# Tuning a minibinder against a bacterial cytochrome c domain protein

A lone tyrosine sits among the leucines, isoleucines and valines of a mostly helical surface, offering both a ring to pack against and a hydroxyl to hydrogen-bond with. That surface belongs to our target, a cytochrome c domain-containing protein from Betaproteobacteria, of which the sequence here may be just one domain.

Target sequence: MEMEEVDARLRALELRAVAQTTAIAVLLHEQPNAAAKLHMVTKHLVDAPPIPMSDEDLVKVAAYIQSMLGGPWID

The binder is a 78-residue miniprotein with three helices.

Starting design: SIEELIEIAEKMSDQIDKAIASGLKDPEEKKEIEEMLEDTEKDVAGLPKKPSTPSEERVQILIIIAIVEMYIIIALIN

The tyrosine is the target's Y64, and it meets the binder's third helix. The binder's first helix runs along the target from V6 to I24, while its second lies beside the target's P50–P52 loop.

Every structure here is a model, and whether binding goes up or down is a computed prediction that no measurement has confirmed. Each mutant is made from the best design so far and compared with it.

## 1. What do I20H and R58A do together?

The binder's I20, in helix 1, packs against the target's Q20, A23 and I24. R58, in helix 3, forms salt bridges with the target's D7 and E14 and touches L10.

Result: Predicted binding is reduced, and the starting design stays. H20 only grazes its neighbours, while A58 keeps L10 but loses the salt bridges. A polar ring may fit this largely nonpolar patch poorly, though the pair of substitutions leaves the cause uncertain.

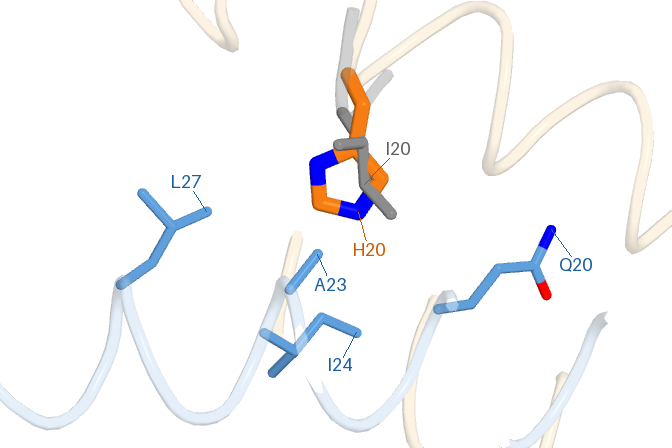
I20H beside the target's Q20, A23, I24 and L27, with the old side chain gray, the new one orange and target residues blue. Only one of the repeated predictions is pictured each time, with dashes for its possible hydrogen bonds; the description keeps to bonds found in a majority of the models.

## 2. What comes of pairing A45S with S55A?

The binder's loop residue A45 has no lasting contact with the target. S55, in helix 3, just brushes the target's M3, V6 and L10.

Result: Predicted binding is unchanged, so neither is kept. S45 skims the target's P52, and A55 skims V6 and L10. Exchanging small side chains at the rim probably alters too little to matter.

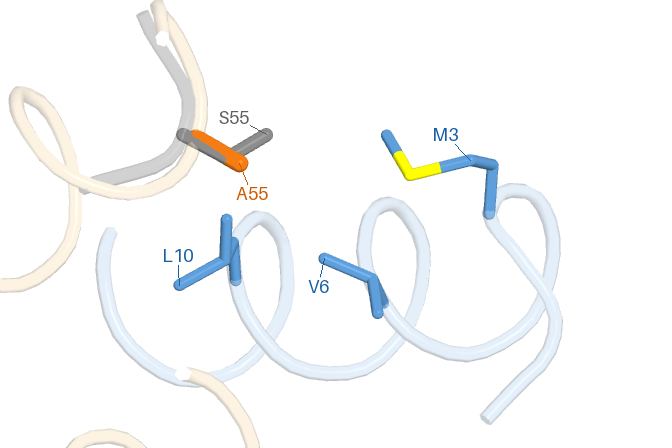
S55A with the target's M3, V6 and L10.

## 3. How does helix 1 respond to S13A?

The binder's S13 hydrogen-bonds to the target's R16 and Q20, and also reaches Q20 through a backbone hydrogen bond.

Result: The substitution is predicted to be tolerated, with no gain to carry forward. Alanine has no hydroxyl, but backbone hydrogen bonds link it to both R16 and Q20, which may explain why the serine is dispensable.

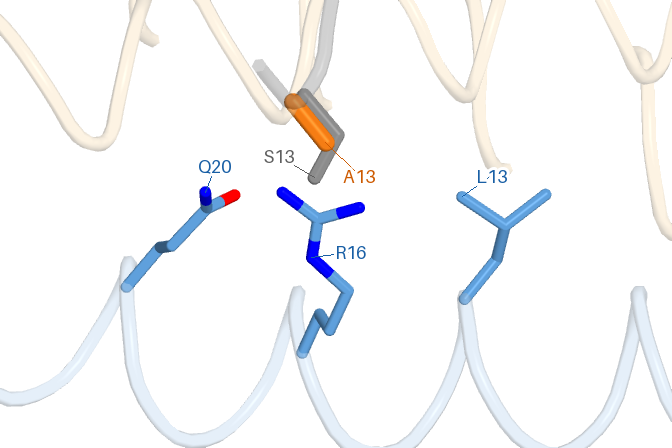
S13A with the target's L13, R16 and Q20.

## 4. What does I2F do at the binder's tip?

I2, at the beginning of helix 1, rests against the target's V6.

Result: Predicted affinity holds level, and I2 stays. The phenylalanine also rests on V6 and finds no further partner, so its extra surface seems to go unused.

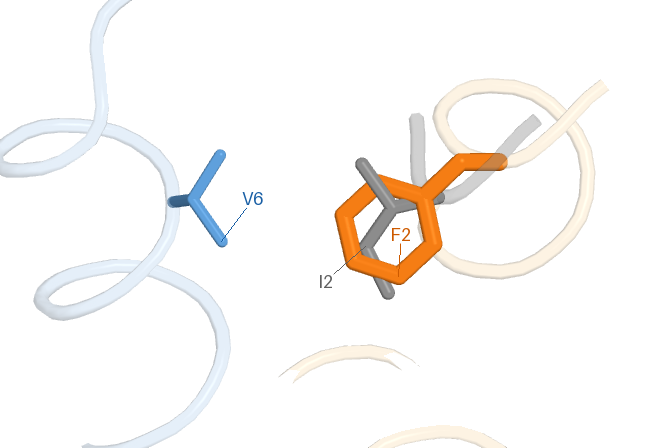
I2F next to the target's V6.

## 5. How do I16T and S55W fare?

The binder's I16, in helix 1, packs against the target's Q20. S55 makes only glancing contact with the target's M3, V6 and L10.

Result: Together they leave predicted binding unchanged, and both are set aside. T16 still touches Q20, and the large W55 ring now packs against M3, V6 and L10. Either that packing is worth little or the smaller residue at 16 offsets it.

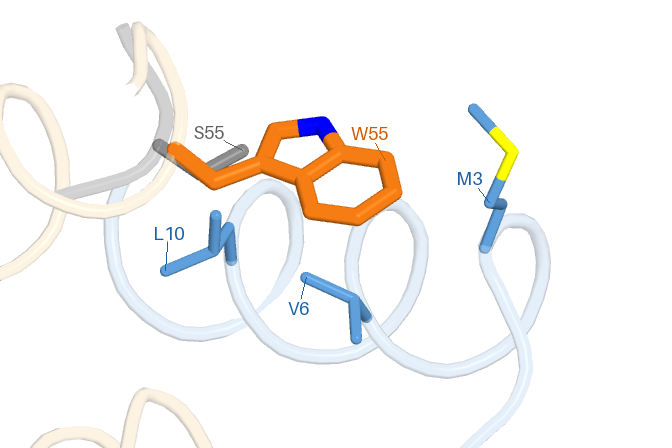
S55W with the target's M3, V6 and L10.

## 6. What happens with E3H and I61A?

The binder's E3, in helix 1, lies against the target's M1. I61, in helix 3, makes no persistent target contact.

Result: The pair is predicted to be neutral and is not retained. H3 touches the target's E2 instead of M1, and A61 remains out of contact. Packing along helix 3 shifts, with gains and losses that may cancel.

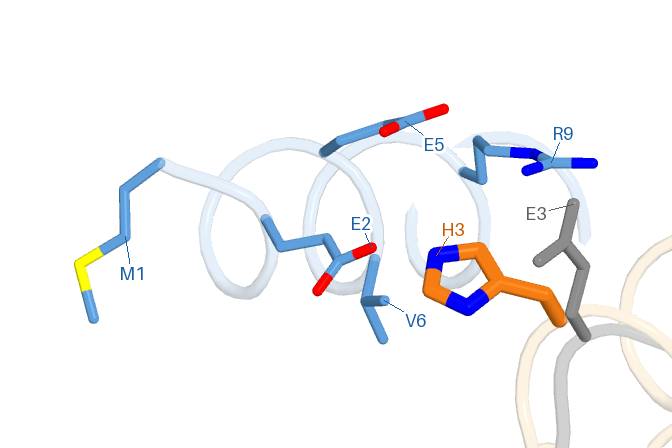
E3H with the target's M1, E2, E5, V6 and R9.

## 7. What does K49Y do between the loops?

K49, in the loop leading to the binder's third helix, leans on the target's P52.

Result: Predicted affinity neither rises nor falls, so the lysine remains. Y49 covers both P52 and M53. Aromatic rings often sit well on proline, but this contact may be too peripheral to count.

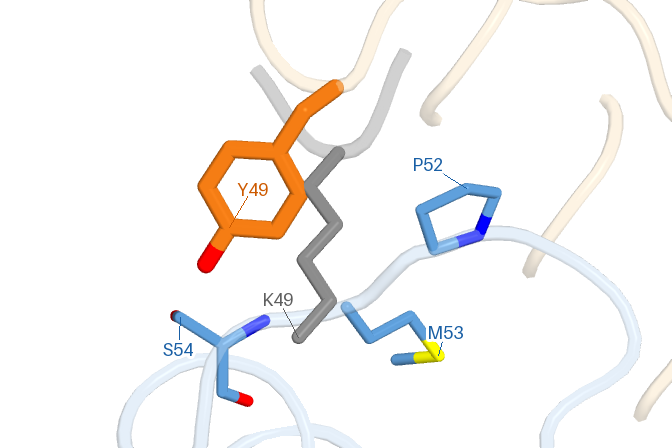
K49Y with the target's P52, M53 and S54.

## 8. What difference does I73F make?

The binder's I73, late in helix 3, packs against the target's I24.

Result: I73F is predicted to be tolerated, without displacing the best design so far. F73 meets the same I24, suggesting that either hydrophobic shape can cover it.

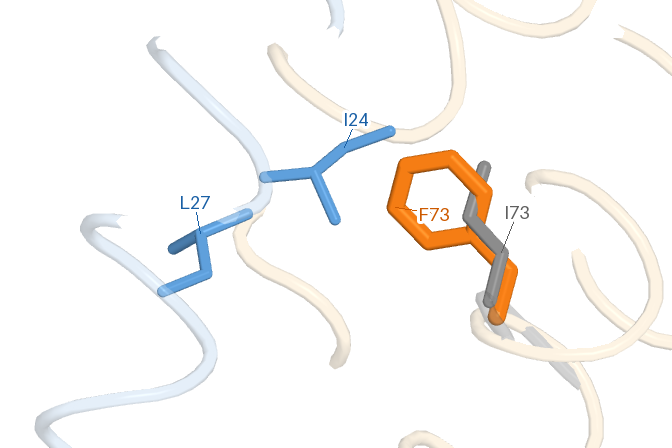
I73F near the target's I24 and L27.

## 9. How does the interface take K49H and E69N?

The binder's K49 touches the target's P52. E69, in helix 3, hydrogen-bonds to the target's T21 and Y64 and packs against I24 and M68.

Result: Predicted binding is unchanged, and the mutant is dropped. H49 keeps P52, while the shorter N69 keeps I24 but loses the hydrogen bonds and M68. Removing a charge from these greasy surroundings could compensate for the lost bonds, although K49H complicates that reading.

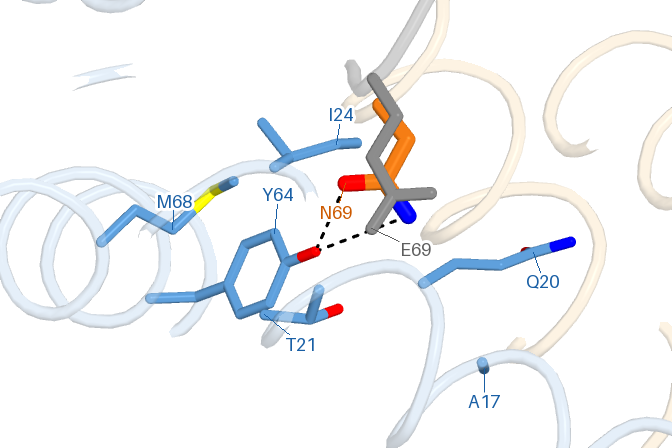
E69N with the target's A17, Q20, T21, I24, Y64 and M68.

## 10. What is the effect of A9G?

The methyl group of the binder's A9, in helix 1, sits against the target's L13.

Result: Predicted affinity stays about the same, and glycine is not adopted. G9 hardly reaches L13, and the binder's S13 loses its side-chain hydrogen bonds. The alanine's small contact apparently contributes little.

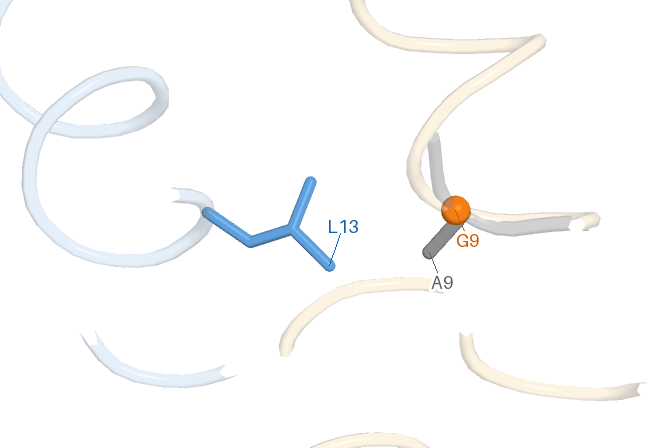
A9G opposite the target's L13.

## 11. What does Q60P do in helix 3?

The binder's Q60 makes only faint contact with the target's I51.

Result: The proline is predicted to be tolerated but is not taken forward. P60 is just as marginal a neighbour of I51. Proline usually strains a helix, and the contacts do not explain why no penalty appears here.

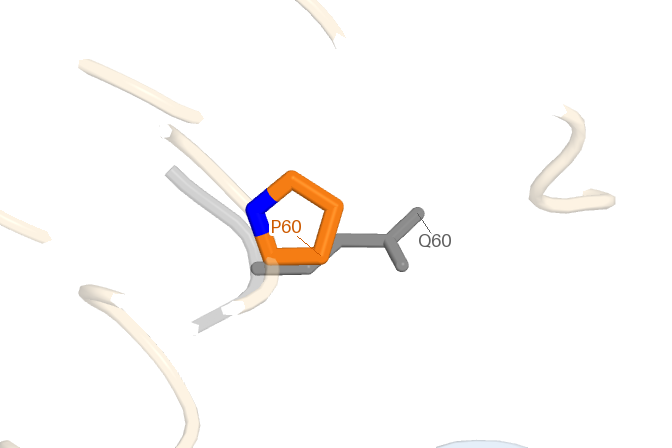
Q60P, with no target residue close enough to be drawn.

## 12. What follows from R58L?

The binder's R58 pairs its positive charge with the target's D7 and E14 and packs against L10.

Result: Predicted binding is unchanged, and arginine stays. L58 gives up the salt bridges and packs against L10 and E14. Those bridges therefore seem replaceable, at least by a sizeable hydrophobic residue. This hints that I20H hurt the first mutant, though alanine at 58 may also have been too small.

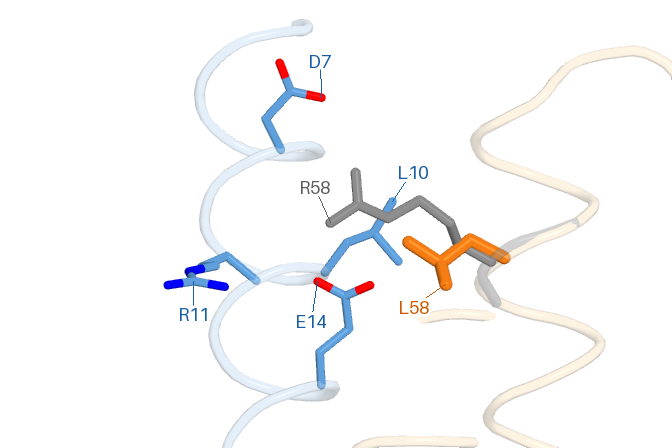
R58L with the target's D7, L10, R11 and E14.

## 13. How does A9V play out?

The binder's A9 has the target's L13 as its packing partner.

Result: Predicted affinity rises, making this the best design so far. V9 packs on the same leucine, and its branched side chain plausibly fills space that alanine and glycine both leave open. Elsewhere, the binder's V68 gains contact with the target's Y64 and E69 bonds to the backbone of T21, while the binder's S13 loses its side-chain hydrogen bonds.

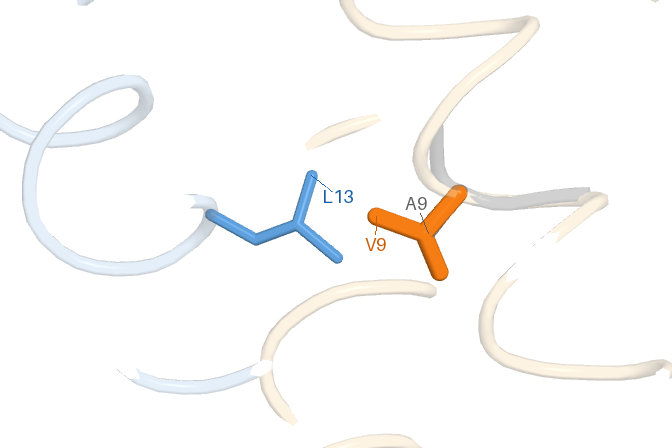
A9V opposite the target's L13.

## 14. What changes with V68T?

In the design carrying A9V, the binder's V68, in helix 3, nestles against the target's L45, Y64 and I65.

Result: V68T is predicted to be neutral, so valine is retained. T68 holds only I65, and the neighbouring E69 loses its hydrogen bond to Y64. Threonine's valine-like shape may help, but the contacts alone do not explain why these losses cost nothing.

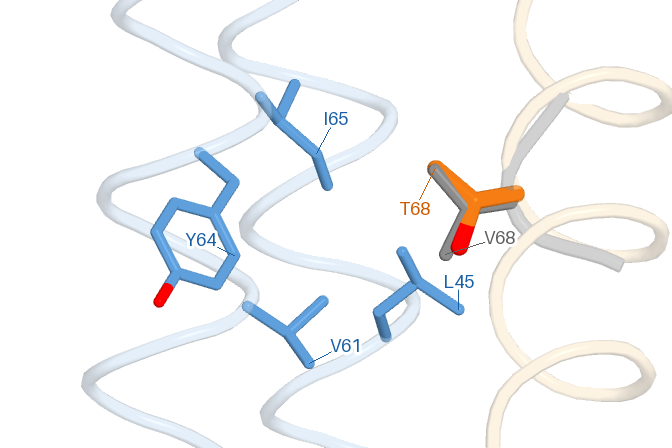
V68T with the target's L45, V61, Y64 and I65.

## 15. What does E69Q do beside the tyrosine?

The binder's E69 hydrogen-bonds to the target's Y64 and to both the side chain and backbone of T21, and it packs against I24.

Result: Predicted binding is greatly improved, and E69Q joins A9V in the best design so far. Q69 keeps the bonds to the T21 and Y64 side chains and the packing on I24, while its backbone partner becomes the target's A17.

The likely reason is that burying a carboxylate is costly, whereas a neutral amide of the same length can both donate and accept hydrogen bonds. Asparagine, tried alongside K49H, is also neutral but appears too short to make them.

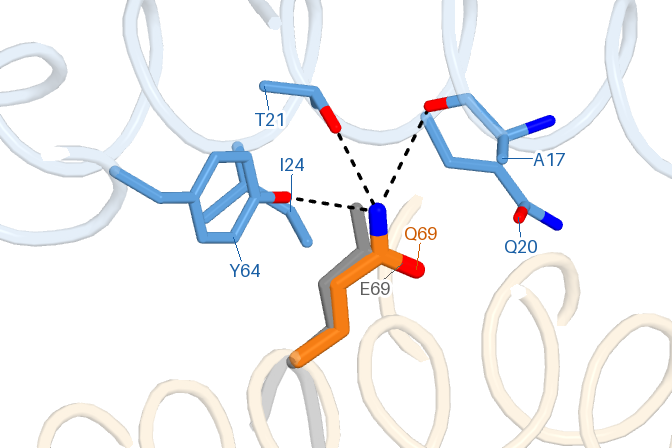
E69Q with the target's A17, Q20, T21, I24 and Y64.

## 16. Where do E41I and I61T lead?

The binder's E41, in helix 2, lies against the target's P50. I61, in helix 3, has no regular partner on the target.

Result: The combination is predicted to be advantageous, and both substitutions enter the best design so far. I41 packs against P50 and I51, while T61 stays out of contact. Nearby, the binder's I67 moves from P50 to I51, and its Y71 picks up P50. A hydrophobic side chain plausibly suits this nonpolar loop better than glutamate, but neither substitution is tested alone, so the credit belongs to the pair.

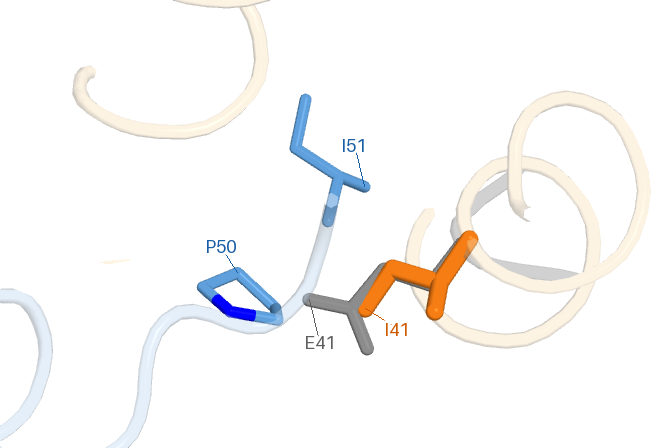
E41I with the target's P50 and I51.

## 17. What does V59M bring?

The binder's V59, in helix 3, packs against the target's L10.

Result: No shift in affinity is predicted, and V59 stays. M59 touches the same leucine, as does the binder's L62 now. With several binder residues already around L10, a longer side chain probably has little left to cover.

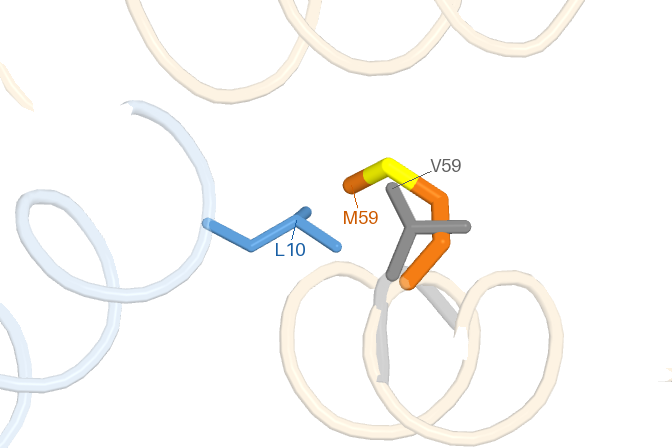
V59M next to the target's L10.

## 18. How do K49P and S55A combine?

The binder's K49 now lies against the target's P52 and M53, while S55 still grazes M3, V6 and L10.

Result: Predicted binding is unchanged, and neither substitution is adopted. P49 scarcely meets P52, A55 brushes V6 and L10, and the binder's I41 loses I51. As in earlier mutants, positions 49 and 55 seem to carry little weight.

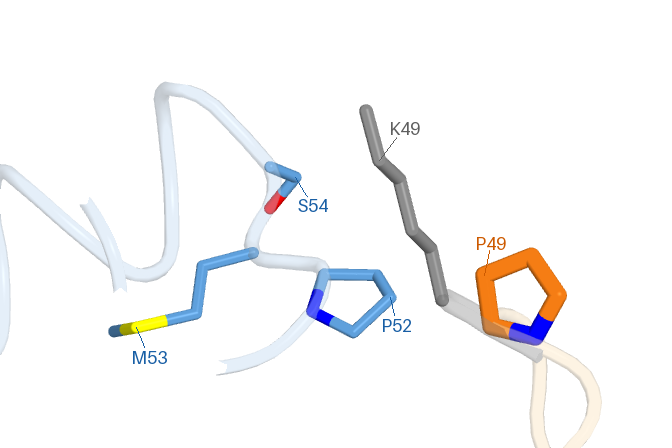
K49P with the target's P52, M53 and S54.

## What this target wants

The best design overall comes from mutant 16 and carries A9V, E41I, I61T and E69Q. Its modelled interface is confident, and its predicted binding is greatly improved over the start.

Final design: SIEELIEIVEKMSDQIDKAIASGLKDPEEKKEIEEMLEDTIKDVAGLPKKPSTPSEERVQTLIIIAIVQMYIIIALIN

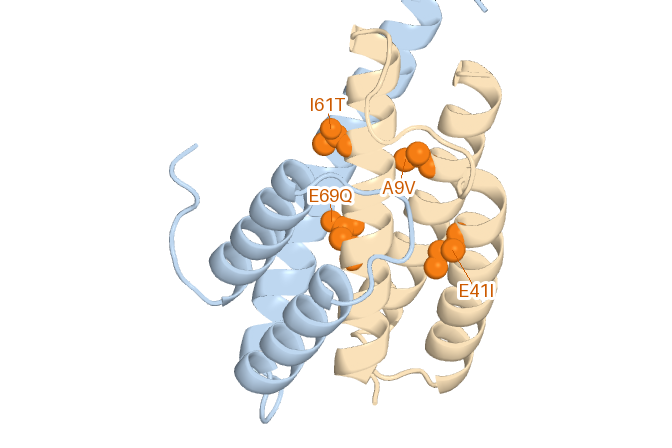
The final complex, with the target pale blue, the binder pale orange and the side chains that differ from the start as orange spheres.

Above all, the predictions favor a neutral polar side chain at binder position 69, long enough to hydrogen-bond with the target's T21 and Y64. Glutamine does this best of the residues tried. Around it, the binder's V68, Y71, I72, I73 and L76 cover a broad, mostly hydrophobic surface that includes the target's I24, L28, L38, L45 and I65.

The predictions also favor valine at binder position 9, against the target's L13, and isoleucine at 41, against P50 and I51, the latter tested only with T61. The binder's E10, D14 and D17 form salt bridges with the target's R9 and R16 in the model, though their importance is untested.

The things to avoid are a negative charge at 69 and the combination of histidine at 20 with alanine at 58. Extra bulk at binder positions 2, 49, 55, 59 and 73 brings no predicted gain in the mutants tried, so matching the chemistry of existing contacts looks more promising than simply enlarging them.